A nanobody against a DUF6221 family protein: what each mutation did at the interface

The centre of this site is a leucine, sitting where a helix of the target gives way to a loop. It is greasy, exposed and flanked by polar glutamines on one side and a proline-containing loop on the other, so a binder has to cover oil and satisfy polar groups within a small area. The target is a DUF6221 family protein from Jatrophihabitans, and the chain used may be one domain of it. Structures and outcomes here are all computed; no binding was measured.

Target sequence: MTATASPTDTSDLVRFVLARLDDEDADMRRRVRDLRGRDDTESDTDEIGHLRSETLARRQVVGSVQQLLVLRDLPNEKAVRDVAASILRSLATPYADHPGFREHWHAANR

Starting nanobody: QVQLVESGGGLVQAGGSLRLSCAASGSISSLIAIGWYRQAPGKQREVVATSLRIGMTEYADSVKGRFTISRDNDKNTVDLQMNNLKPEDTADYYCRATERLPDYQGRDYWGQGTQVTVSS

Predicted structure:
Amino acid sequence: MTATASPTDTSDLVRFVLARLDDEDADMRRRVRDLRGRDDTESDTDEIGHLRSETLARRQVVGSVQQLLVLRDLPNEKAVRDVAASILRSLATPYADHPGFREHWHAANR
Amino acid sequence: QVQLVESGGGLVQAGGSLRLSCAASGSISSLIAIGWYRQAPGKQREVVATSLRIGMTEYADSVKGRFTISRDNDKNTVDLQMNNLKPEDTADYYCRATERLPDYQGRDYWGQGTQVTVSS
């Protein structure tokens, strides 16, 4: 089930996802600090590097979606905006238990 | 600030082709979209084709299969190849660019236009 979101709701969803990515960055910075005080394993270092790469990729996707949401007077504008909102809801799925998550943000294929 | 200058308009017979060019001053890398719009006398301006920085191109249904938008990053231009022109394509053609601003806003820049006349 896919709902058409208002512009304000979509902006709130973007802010929610970005805040969750900020939380992940902060957590990874704390984990790096903790490892500096002892011998690192190759597995621990590789895991954090991979997680940082995943968070960066998600930020780039949000950035691309934000560009779509700024545009006006496009051919097929409603369809473009609906796809953008669907992508954002998919990106928010891992955070559905977060207290700031709104129930109507669940992805359509849930 | 971005300034846009269109060129390539003119008079052409129906079935003919024209290539429009939009030269941008300033950094094209800050533009999230650049495209072509047209306005026939007494009508509202309508979108023709848009090139998005994320790699998508979109066309109005009335021009699909006949018009092709392309970017030339070396020349800092966006071109519109118009094939199989029809009298209803007669209009002033305008280049539009959108710059991303903070807080999910955009700033539009418009060129002064180039006239295309398609005679039957």

Residues are numbered sequentially along each chain, not by an antibody scheme. The leucine is the target's Leu71. In the starting model, the binder's Ile32 and Ala33 (CDR1), Leu52 (CDR2) and Thr98 (CDR3) all packed against it. Around them, the binder's Arg96 side chain hydrogen-bonded to the backbone of the target's Arg72, Tyr37 did the same at Asp73, and CDR2 covered the loop at Leu74, Pro75 and Asn76. Each mutant below was built on the template, meaning the best-ranked design up to that point. A mutant predicted to be better became the new template; any other was set aside.

The first mutant combined isoleucine 32 to leucine in CDR1 with arginine 100 to histidine in CDR3. Ile32 packed on the target's Gln67, Val70 and Leu71, while Arg100 hydrogen-bonded to Gln66. With both mutations installed, the nanobody was predicted to be a superior binder, and it became the template. Leu32 kept the same three contacts, His100 packed on Gln67, and the binder's Arg53 gained a hydrogen bond to Gln67. A smaller aromatic ring may suit the glutamine surface better than a long charged chain, though the two changes were not separated.

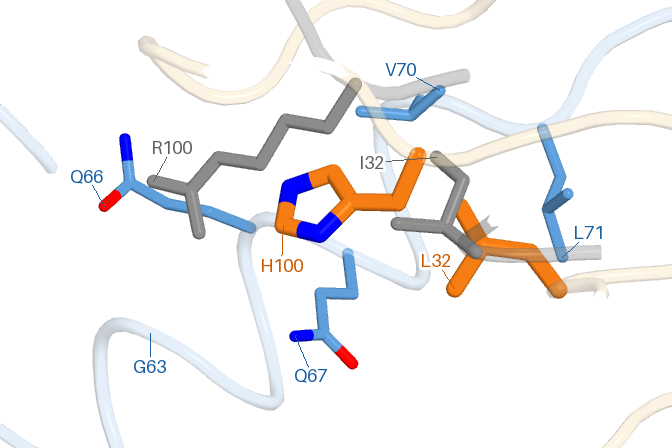
Isoleucine 32 to leucine and arginine 100 to histidine near the target's Gln66, Gln67, Val70 and Leu71, with the old side chains in gray, the new ones in orange and the target's residues in blue. These views use one predicted model apiece and draw its polar contacts as dashes; only those that persist from model to model count as bonds in the text.

The next mutant returned leucine 32 to isoleucine and changed glutamate 58 to leucine in CDR2. Leu32 lay on Gln67, Val70 and Leu71; Glu58 packed on Pro75 and Asn76 and hydrogen-bonded to Asn76. Introducing this pair was predicted to raise affinity for the target, and the template moved on again. Ile32 recovered the same contacts, and Leu58 packed on Leu74 and Pro75, although Arg53 lost its hydrogen bond to Gln67. Trading a charge for a greasy side chain beside leucine and proline is the likelier source of the gain, but that remains an inference.

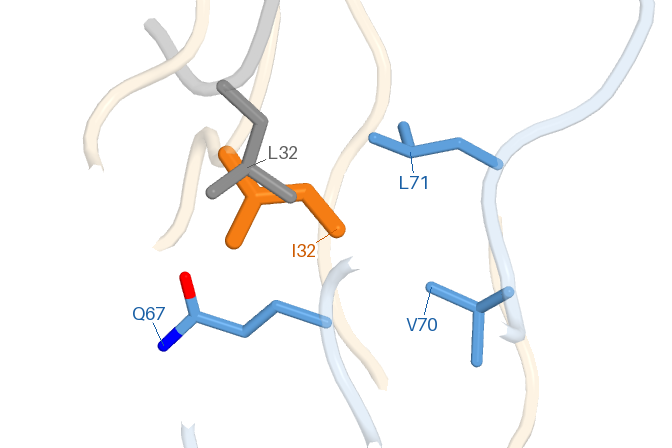
Leucine 32 to isoleucine beside the target's Gln67, Val70 and Leu71.

Three mutations followed together: arginine 53 to leucine in CDR2, and arginine 96 to aspartate and histidine 100 to serine in CDR3. Arg53 only grazed Gln67, Arg96 held the backbone of Arg72 through its side chain, and His100 lightly touched Gln66, Gln67 and Val70. The modelled mutant associated far less readily than the template, which stayed in place. The model gave no dependable placement, so there were no new contacts to read. Aspartate is shorter than arginine and carries the opposite charge, so losing the hold on Arg72 is one plausible cause among three.

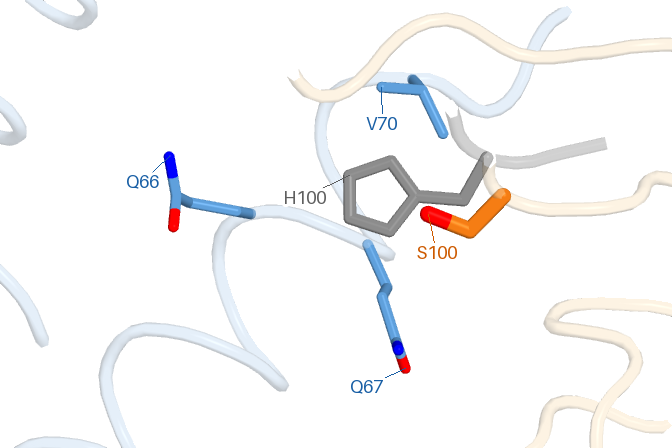
Histidine 100 to serine near the target's Gln66, Gln67 and Val70.

The next mutant carried arginine 96 to tyrosine and tyrosine 104 to serine, both in CDR3. Arg96 made the same hydrogen bond to the Arg72 backbone, and Tyr104 had slight contact with Gln66 and Val70. Binding was predicted to be badly compromised, and the template did not change. Again the binder could not be placed with confidence. Tyrosine lacks arginine's charge, and serine gives up an aromatic ring; either could have contributed.

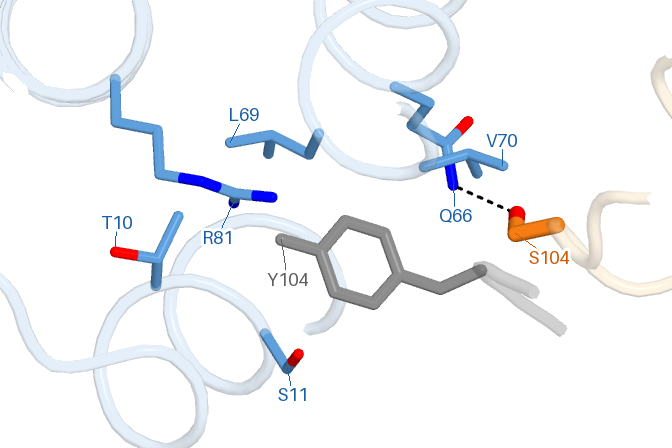
Tyrosine 104 to serine among the target's Thr10, Ser11, Gln66, Leu69, Val70 and Arg81.

Isoleucine 32 to leucine then came back, joined by arginine 53 to glycine and glycine 106 to asparagine, the last in CDR3. Ile32 packed on Gln67, Val70 and Leu71, Arg53 brushed Gln67, and Gly106 brushed Val70. The predicted outcome for engagement of the target was a heavy loss, and the template was kept. No trustworthy pose emerged. Leucine 32 had been accommodated in an earlier template, which shifts some suspicion to the other two mutations without proving anything.

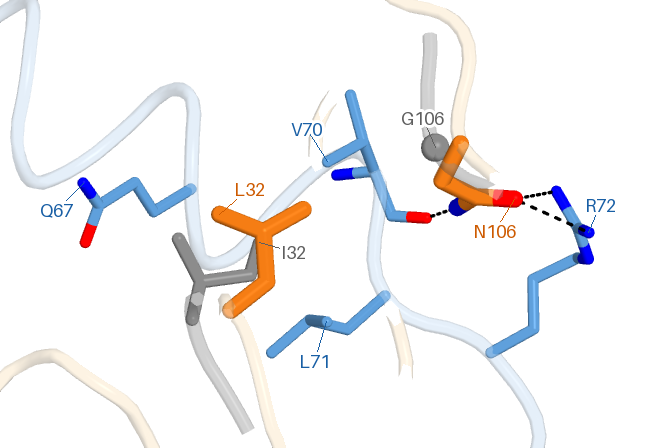
Isoleucine 32 to leucine and glycine 106 to asparagine near the target's Gln67, Val70, Leu71 and Arg72.

Another mutant enlarged two side chains: isoleucine 32 to tyrosine in CDR1 and threonine 50 to phenylalanine in CDR2. Ile32 covered Gln67, Val70 and Leu71, and Thr50 packed on Leu74. The verdict was a severely impaired binder, as modelled, and the template stood. The prediction did not converge on a usable arrangement. Both new residues are much bulkier than the old ones, so crowding is a reasonable guess, with no way to say at which position.

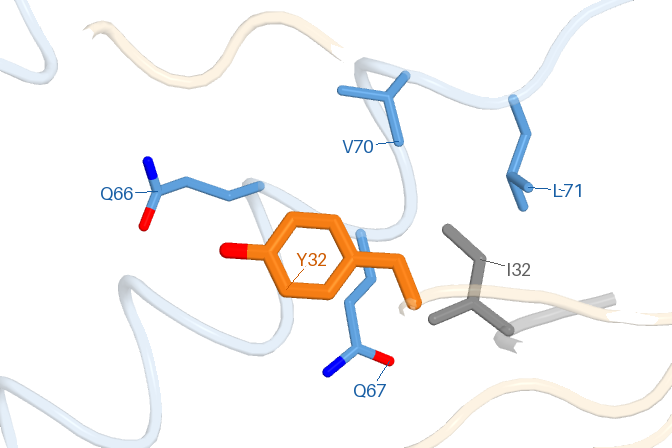
Isoleucine 32 to tyrosine beside the target's Gln66, Gln67, Val70 and Leu71.

Arginine 53 to serine was paired with glycine 106 to leucine. As before, Arg53 made slight contact with Gln67 and Gly106 with Val70. With both installed, the nanobody was predicted to be a far inferior binder, leaving the template as it was. There was no reliable pose, and such light contacts do not explain so large a drop.

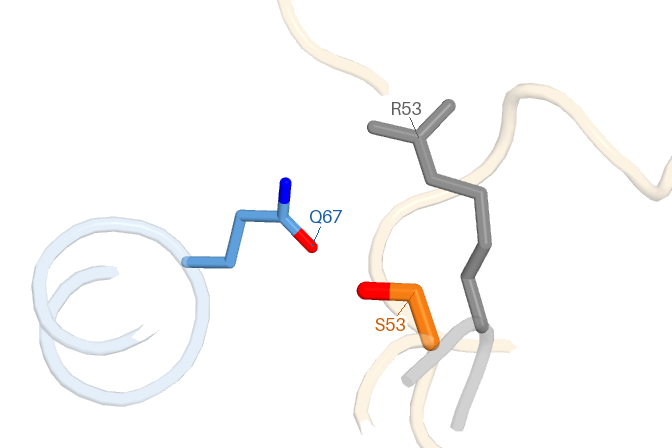
Arginine 53 to serine near the target's Gln67, with the variant laid onto the earlier design's pose.

The following mutant changed isoleucine 54 to valine in CDR2, and aspartate 103 to glycine and tyrosine 104 to phenylalanine in CDR3. Ile54 packed on Leu68, Asp103 had no steady contact, and Tyr104 lightly touched Gln66 and Val70. Together the mutations were predicted to raise affinity, and this mutant became the template. Val54 now packed on Ser64, and the backbone of Gly103 hydrogen-bonded to Gln66. Phe104 packed on Ser11, Val14, Gln66 and Leu69, and His100 packed on Gln66. A ring without a hydroxyl plausibly suits the greasy part of this pocket, but the three changes share the credit.

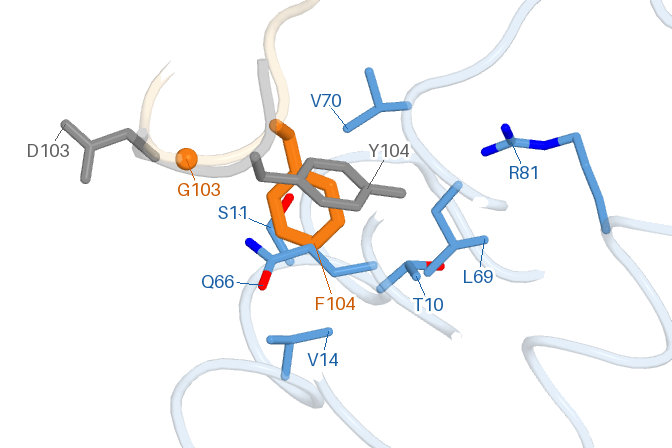
Tyrosine 104 to phenylalanine and aspartate 103 to glycine among the target's Thr10, Ser11, Val14, Gln66, Leu69, Val70 and Arg81.

Next came leucine 31 to phenylalanine in CDR1, with threonine 50 to asparagine and tyrosine 59 to glutamate in CDR2. Leu31 had no steady contact, Thr50 packed on Leu74, and Tyr59 skimmed Pro75 and Asn76. The modelled mutant associated about as readily as the template, which was retained. Phe31 still found no steady partner, Asn50 kept Leu74, and Glu59 only skimmed Pro75. So little contact changed that a level result is unsurprising.

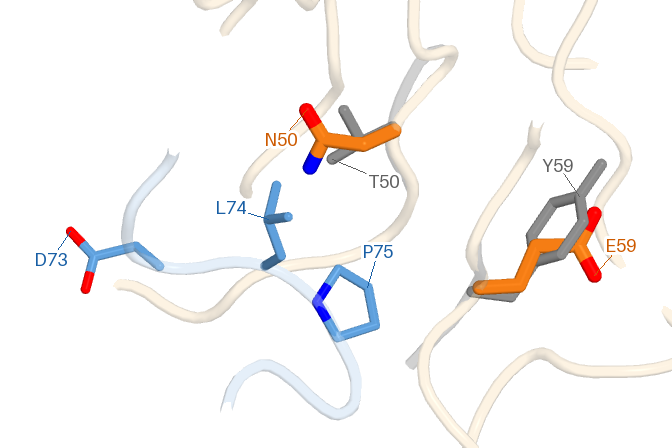
Threonine 50 to asparagine and tyrosine 59 to glutamate near the target's Asp73, Leu74 and Pro75.

A further mutant joined arginine 53 to proline, valine 54 to threonine and glycine 103 to arginine. Arg53 grazed Gln67, Val54 packed on Ser64, and the Gly103 backbone hydrogen-bonded to Gln66. Binding was predicted to be very much weaker, and the template was unchanged. This time there were contacts to inspect: none of the three new residues held a steady one. His100 packed on Gln67, while Ile32 lost Val70, Leu52 lost Leu71 and Leu58 lost Leu74. The disturbance spread beyond the mutated positions, so no single change can be blamed.

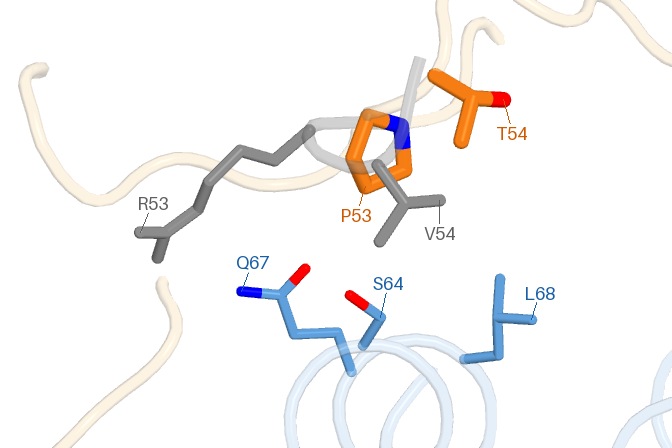
Valine 54 to threonine and arginine 53 to proline near the target's Ser64, Gln67 and Leu68.

Threonine 50 to asparagine returned, now with glutamine 105 to threonine and glycine 106 to threonine in CDR3. Thr50 packed on Leu74; Gln105 and Gly106 each had faint contact with Val70. The predicted outcome for engagement was an improvement, and the template was replaced. Asn50 still packed on Leu74, Thr105 had no steady contact, and Thr106 packed on Val70. Val47 and Leu52 gained Leu74 and Val54 gained Gln67, while Ile32 and His100 lost Val70. Glycine has no side chain to offer, so the methyl-bearing threonine 106 may have helped, though it was not tested alone.

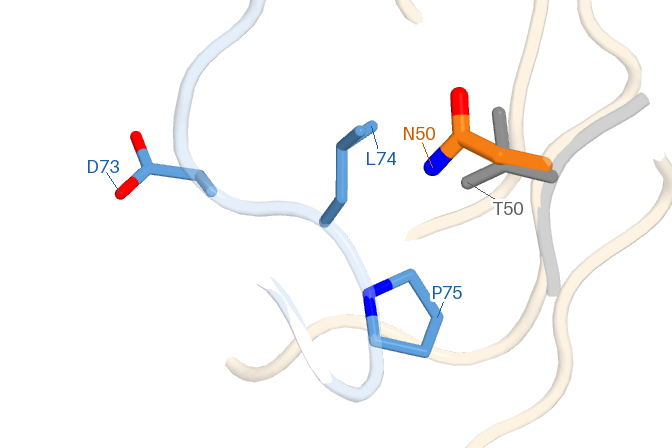
Threonine 50 to asparagine near the target's Asp73, Leu74 and Pro75.

Threonine 57 to asparagine was then combined with tyrosine 59 to glutamate, both in CDR2. Thr57 had no steady contact, and Tyr59 lightly met Pro75 and Asn76. The verdict was an equivalent binder by prediction, so the template remained. Asn57 also touched nothing steadily, and Glu59 just reached Pro75. Both positions appear to lie at the margin of the interface.

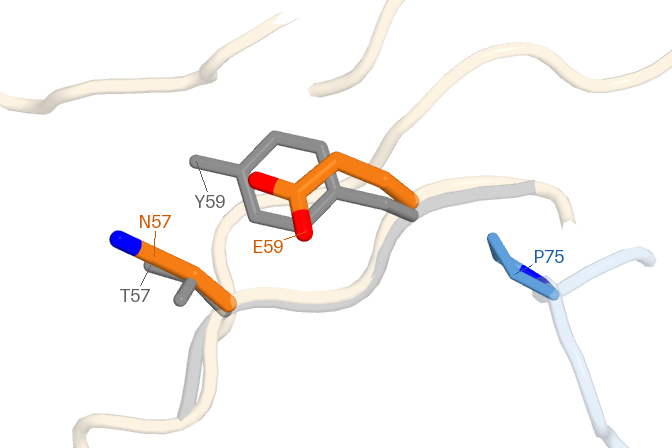
Tyrosine 59 to glutamate and threonine 57 to asparagine near the target's Pro75.

The next mutant had leucine 58 to serine in CDR2 and glycine 103 to aspartate in CDR3. Leu58 packed on Leu74, Pro75 and Val80, and the Gly103 backbone hydrogen-bonded to Gln66. This pair was predicted to lower affinity sharply, and the template was kept. The binder had no dependable placement. Serine is small and polar where leucine had covered a greasy patch, which probably hurt. Aspartate 103 had been present in earlier templates, so it is less obviously harmful.

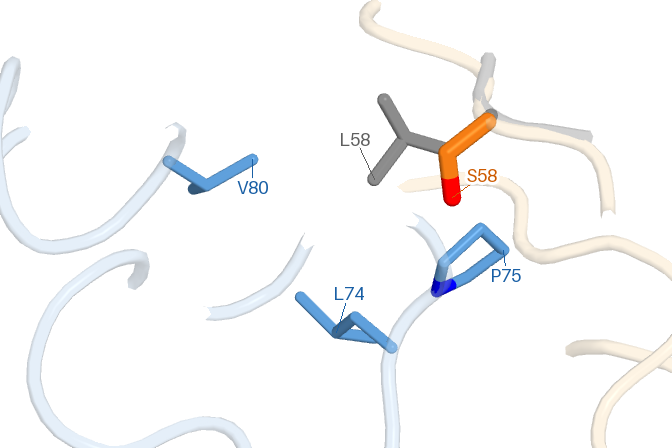
Leucine 58 to serine near the target's Leu74, Pro75 and Val80, with the variant laid onto the earlier design's pose.

Tyrosine 59 to arginine was tried with arginine 96 to tyrosine. Tyr59 made slight contact with Pro75 and Asn76, and Arg96 hydrogen-bonded to the Arg72 backbone. Engagement of the target was predicted to suffer a large loss, and the template held. No firm pose was obtained. The more substantial contact at risk was that of Arg96, whose charged side chain tyrosine does not replace.

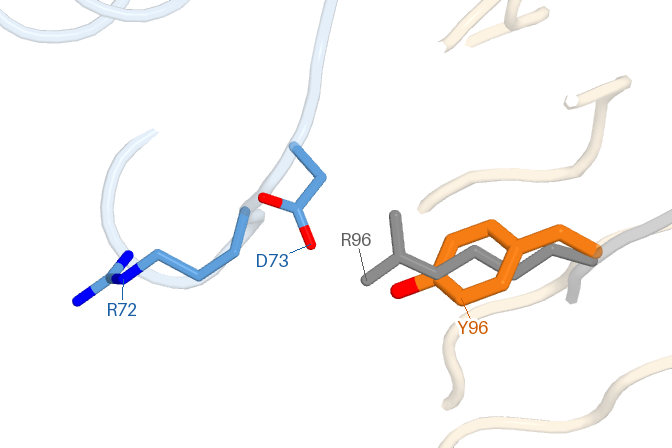
Arginine 96 to tyrosine near the target's Arg72 and Asp73, with the variant laid onto the earlier design's pose.

Another mutant brought together leucine 58 to tryptophan, arginine 96 to glycine and phenylalanine 104 to tyrosine. Leu58 covered Leu74, Pro75 and Val80, Arg96 held the Arg72 backbone, and Phe104 packed on Ser11, Val14, Gln66 and Val70. With all three installed, the nanobody was predicted to be a much poorer binder, and the template did not move. Its position on the target could not be modelled with confidence. Glycine has no side chain with which to keep the Arg96 bond, but the other two changes may also have cost something.

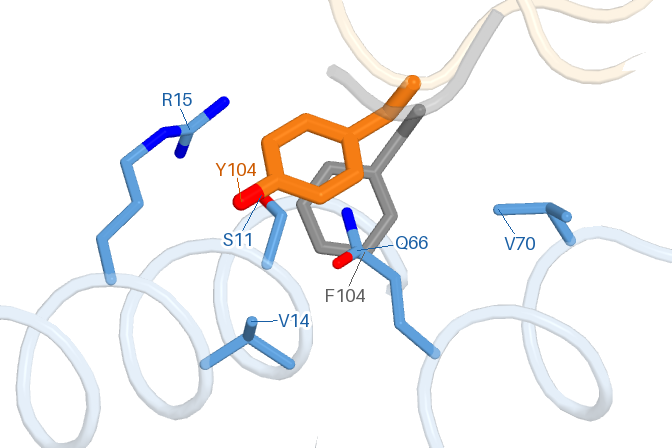
Phenylalanine 104 to tyrosine among the target's Ser11, Val14, Arg15, Gln66 and Val70, with the variant laid onto the earlier design's pose.

Asparagine 50 to threonine was next, alongside methionine 56 to leucine, both in CDR2. Asn50 packed on Leu74 and Met56 faintly touched Val80. Binding was predicted to be essentially untouched, and the template stayed. Thr50 still packed on Leu74, Leu56 had no steady contact, and Leu52 lost its packing on Leu74. Threonine and asparagine are similar in size, which fits their apparent interchangeability here.

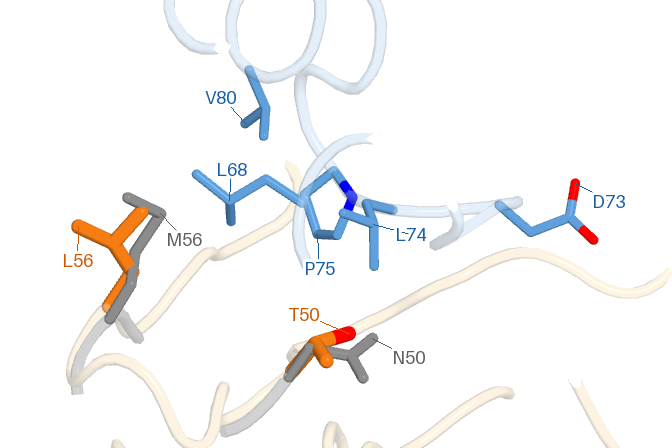
Asparagine 50 to threonine and methionine 56 to leucine near the target's Leu68, Asp73, Leu74, Pro75 and Val80.

Valine 54 to asparagine was then tested with arginine 96 to glutamate. Val54 packed on Ser64 and Gln67, and Arg96 made its usual hydrogen bond to the Arg72 backbone. The modelled mutant associated far less readily than the template, which was left alone. No pose could be relied on. Glutamate reverses arginine's charge and asparagine is more polar than valine, so both are suspects.

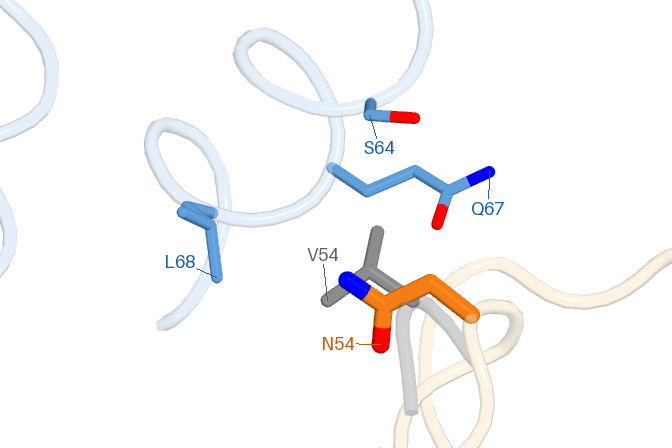
Valine 54 to asparagine near the target's Ser64, Gln67 and Leu68.

The last mutant put threonine at position 58 in place of leucine and aspartate at 103 in place of glycine. Leu58 again covered Leu74, Pro75 and Val80, and the Gly103 backbone bonded to Gln66. The verdict was a gravely impaired binder, as predicted, and the template survived. The model offered no settled pose. Threonine is smaller and more polar than leucine, so weaker cover of the greasy patch is the likely reason.

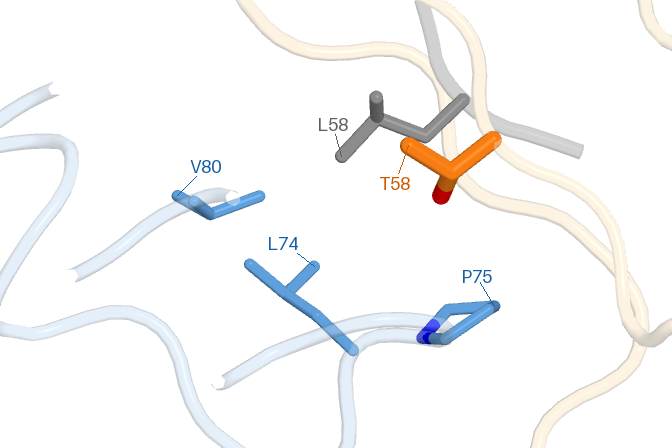
Leucine 58 to threonine near the target's Leu74, Pro75 and Val80.

The overall best was therefore the mutant carrying asparagine 50, threonine 105 and threonine 106 on top of the earlier accepted changes. It was predicted to be far better than the starting nanobody, with moderate confidence in its modelled interface.

Final nanobody: QVQLVESGGGLVQAGGSLRLSCAASGSISSLIAIGWYRQAPGKQREVVANSLRVGMTLYADSVKGRFTISRDNDKNTVDLQMNNLKPEDTADYYCRATEHLPGFTTRDYWGQGTQVTVSS

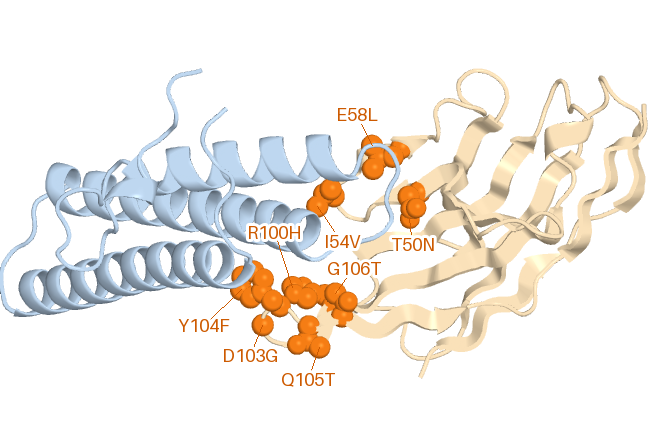
The whole final complex, with the target in pale blue, the binder in pale orange and the side chains that differ from the start as orange spheres.

What this target wants, as far as the predictions go, is a greasy centre with a few well-kept polar contacts. Around the target's Leu71, they favor a medium-sized aliphatic residue at binder position 32: isoleucine served well, leucine was accommodated once, and tyrosine appeared only in a failed pair. Over Leu74, Pro75 and Val80, they favor leucine at 58; serine, threonine and tryptophan all came with large losses, though never alone. Position 50 takes threonine or asparagine about equally, while phenylalanine there is a risk.

Arginine 96 looks worth keeping for its side-chain bond to the Arg72 backbone. Aspartate, glutamate, glycine and tyrosine each accompanied a collapse, always with other mutations present. Near Ser11, Val14, Gln66 and Val70, the predictions favor phenylalanine at 104, with glycine at 103 offering its backbone to Gln66; tyrosine 104 and aspartate 103 were nonetheless present in earlier templates. Valine at 54 is favored over threonine or asparagine, and histidine at 100 over serine, with the same doubt about shared credit. Threonine at 106 is favored over asparagine or leucine, again only in combination.

Arginine 53 is best left alone: leucine, glycine, serine and proline all appeared in failed mutants, though its light contact with Gln67 does not explain why. Position 59 tolerated glutamate twice, so the edge of the site has room for change. The main things to avoid are polar replacements over the greasy patches, loss of arginine 96, and several risky changes at once, which leave the cause of a failure hidden.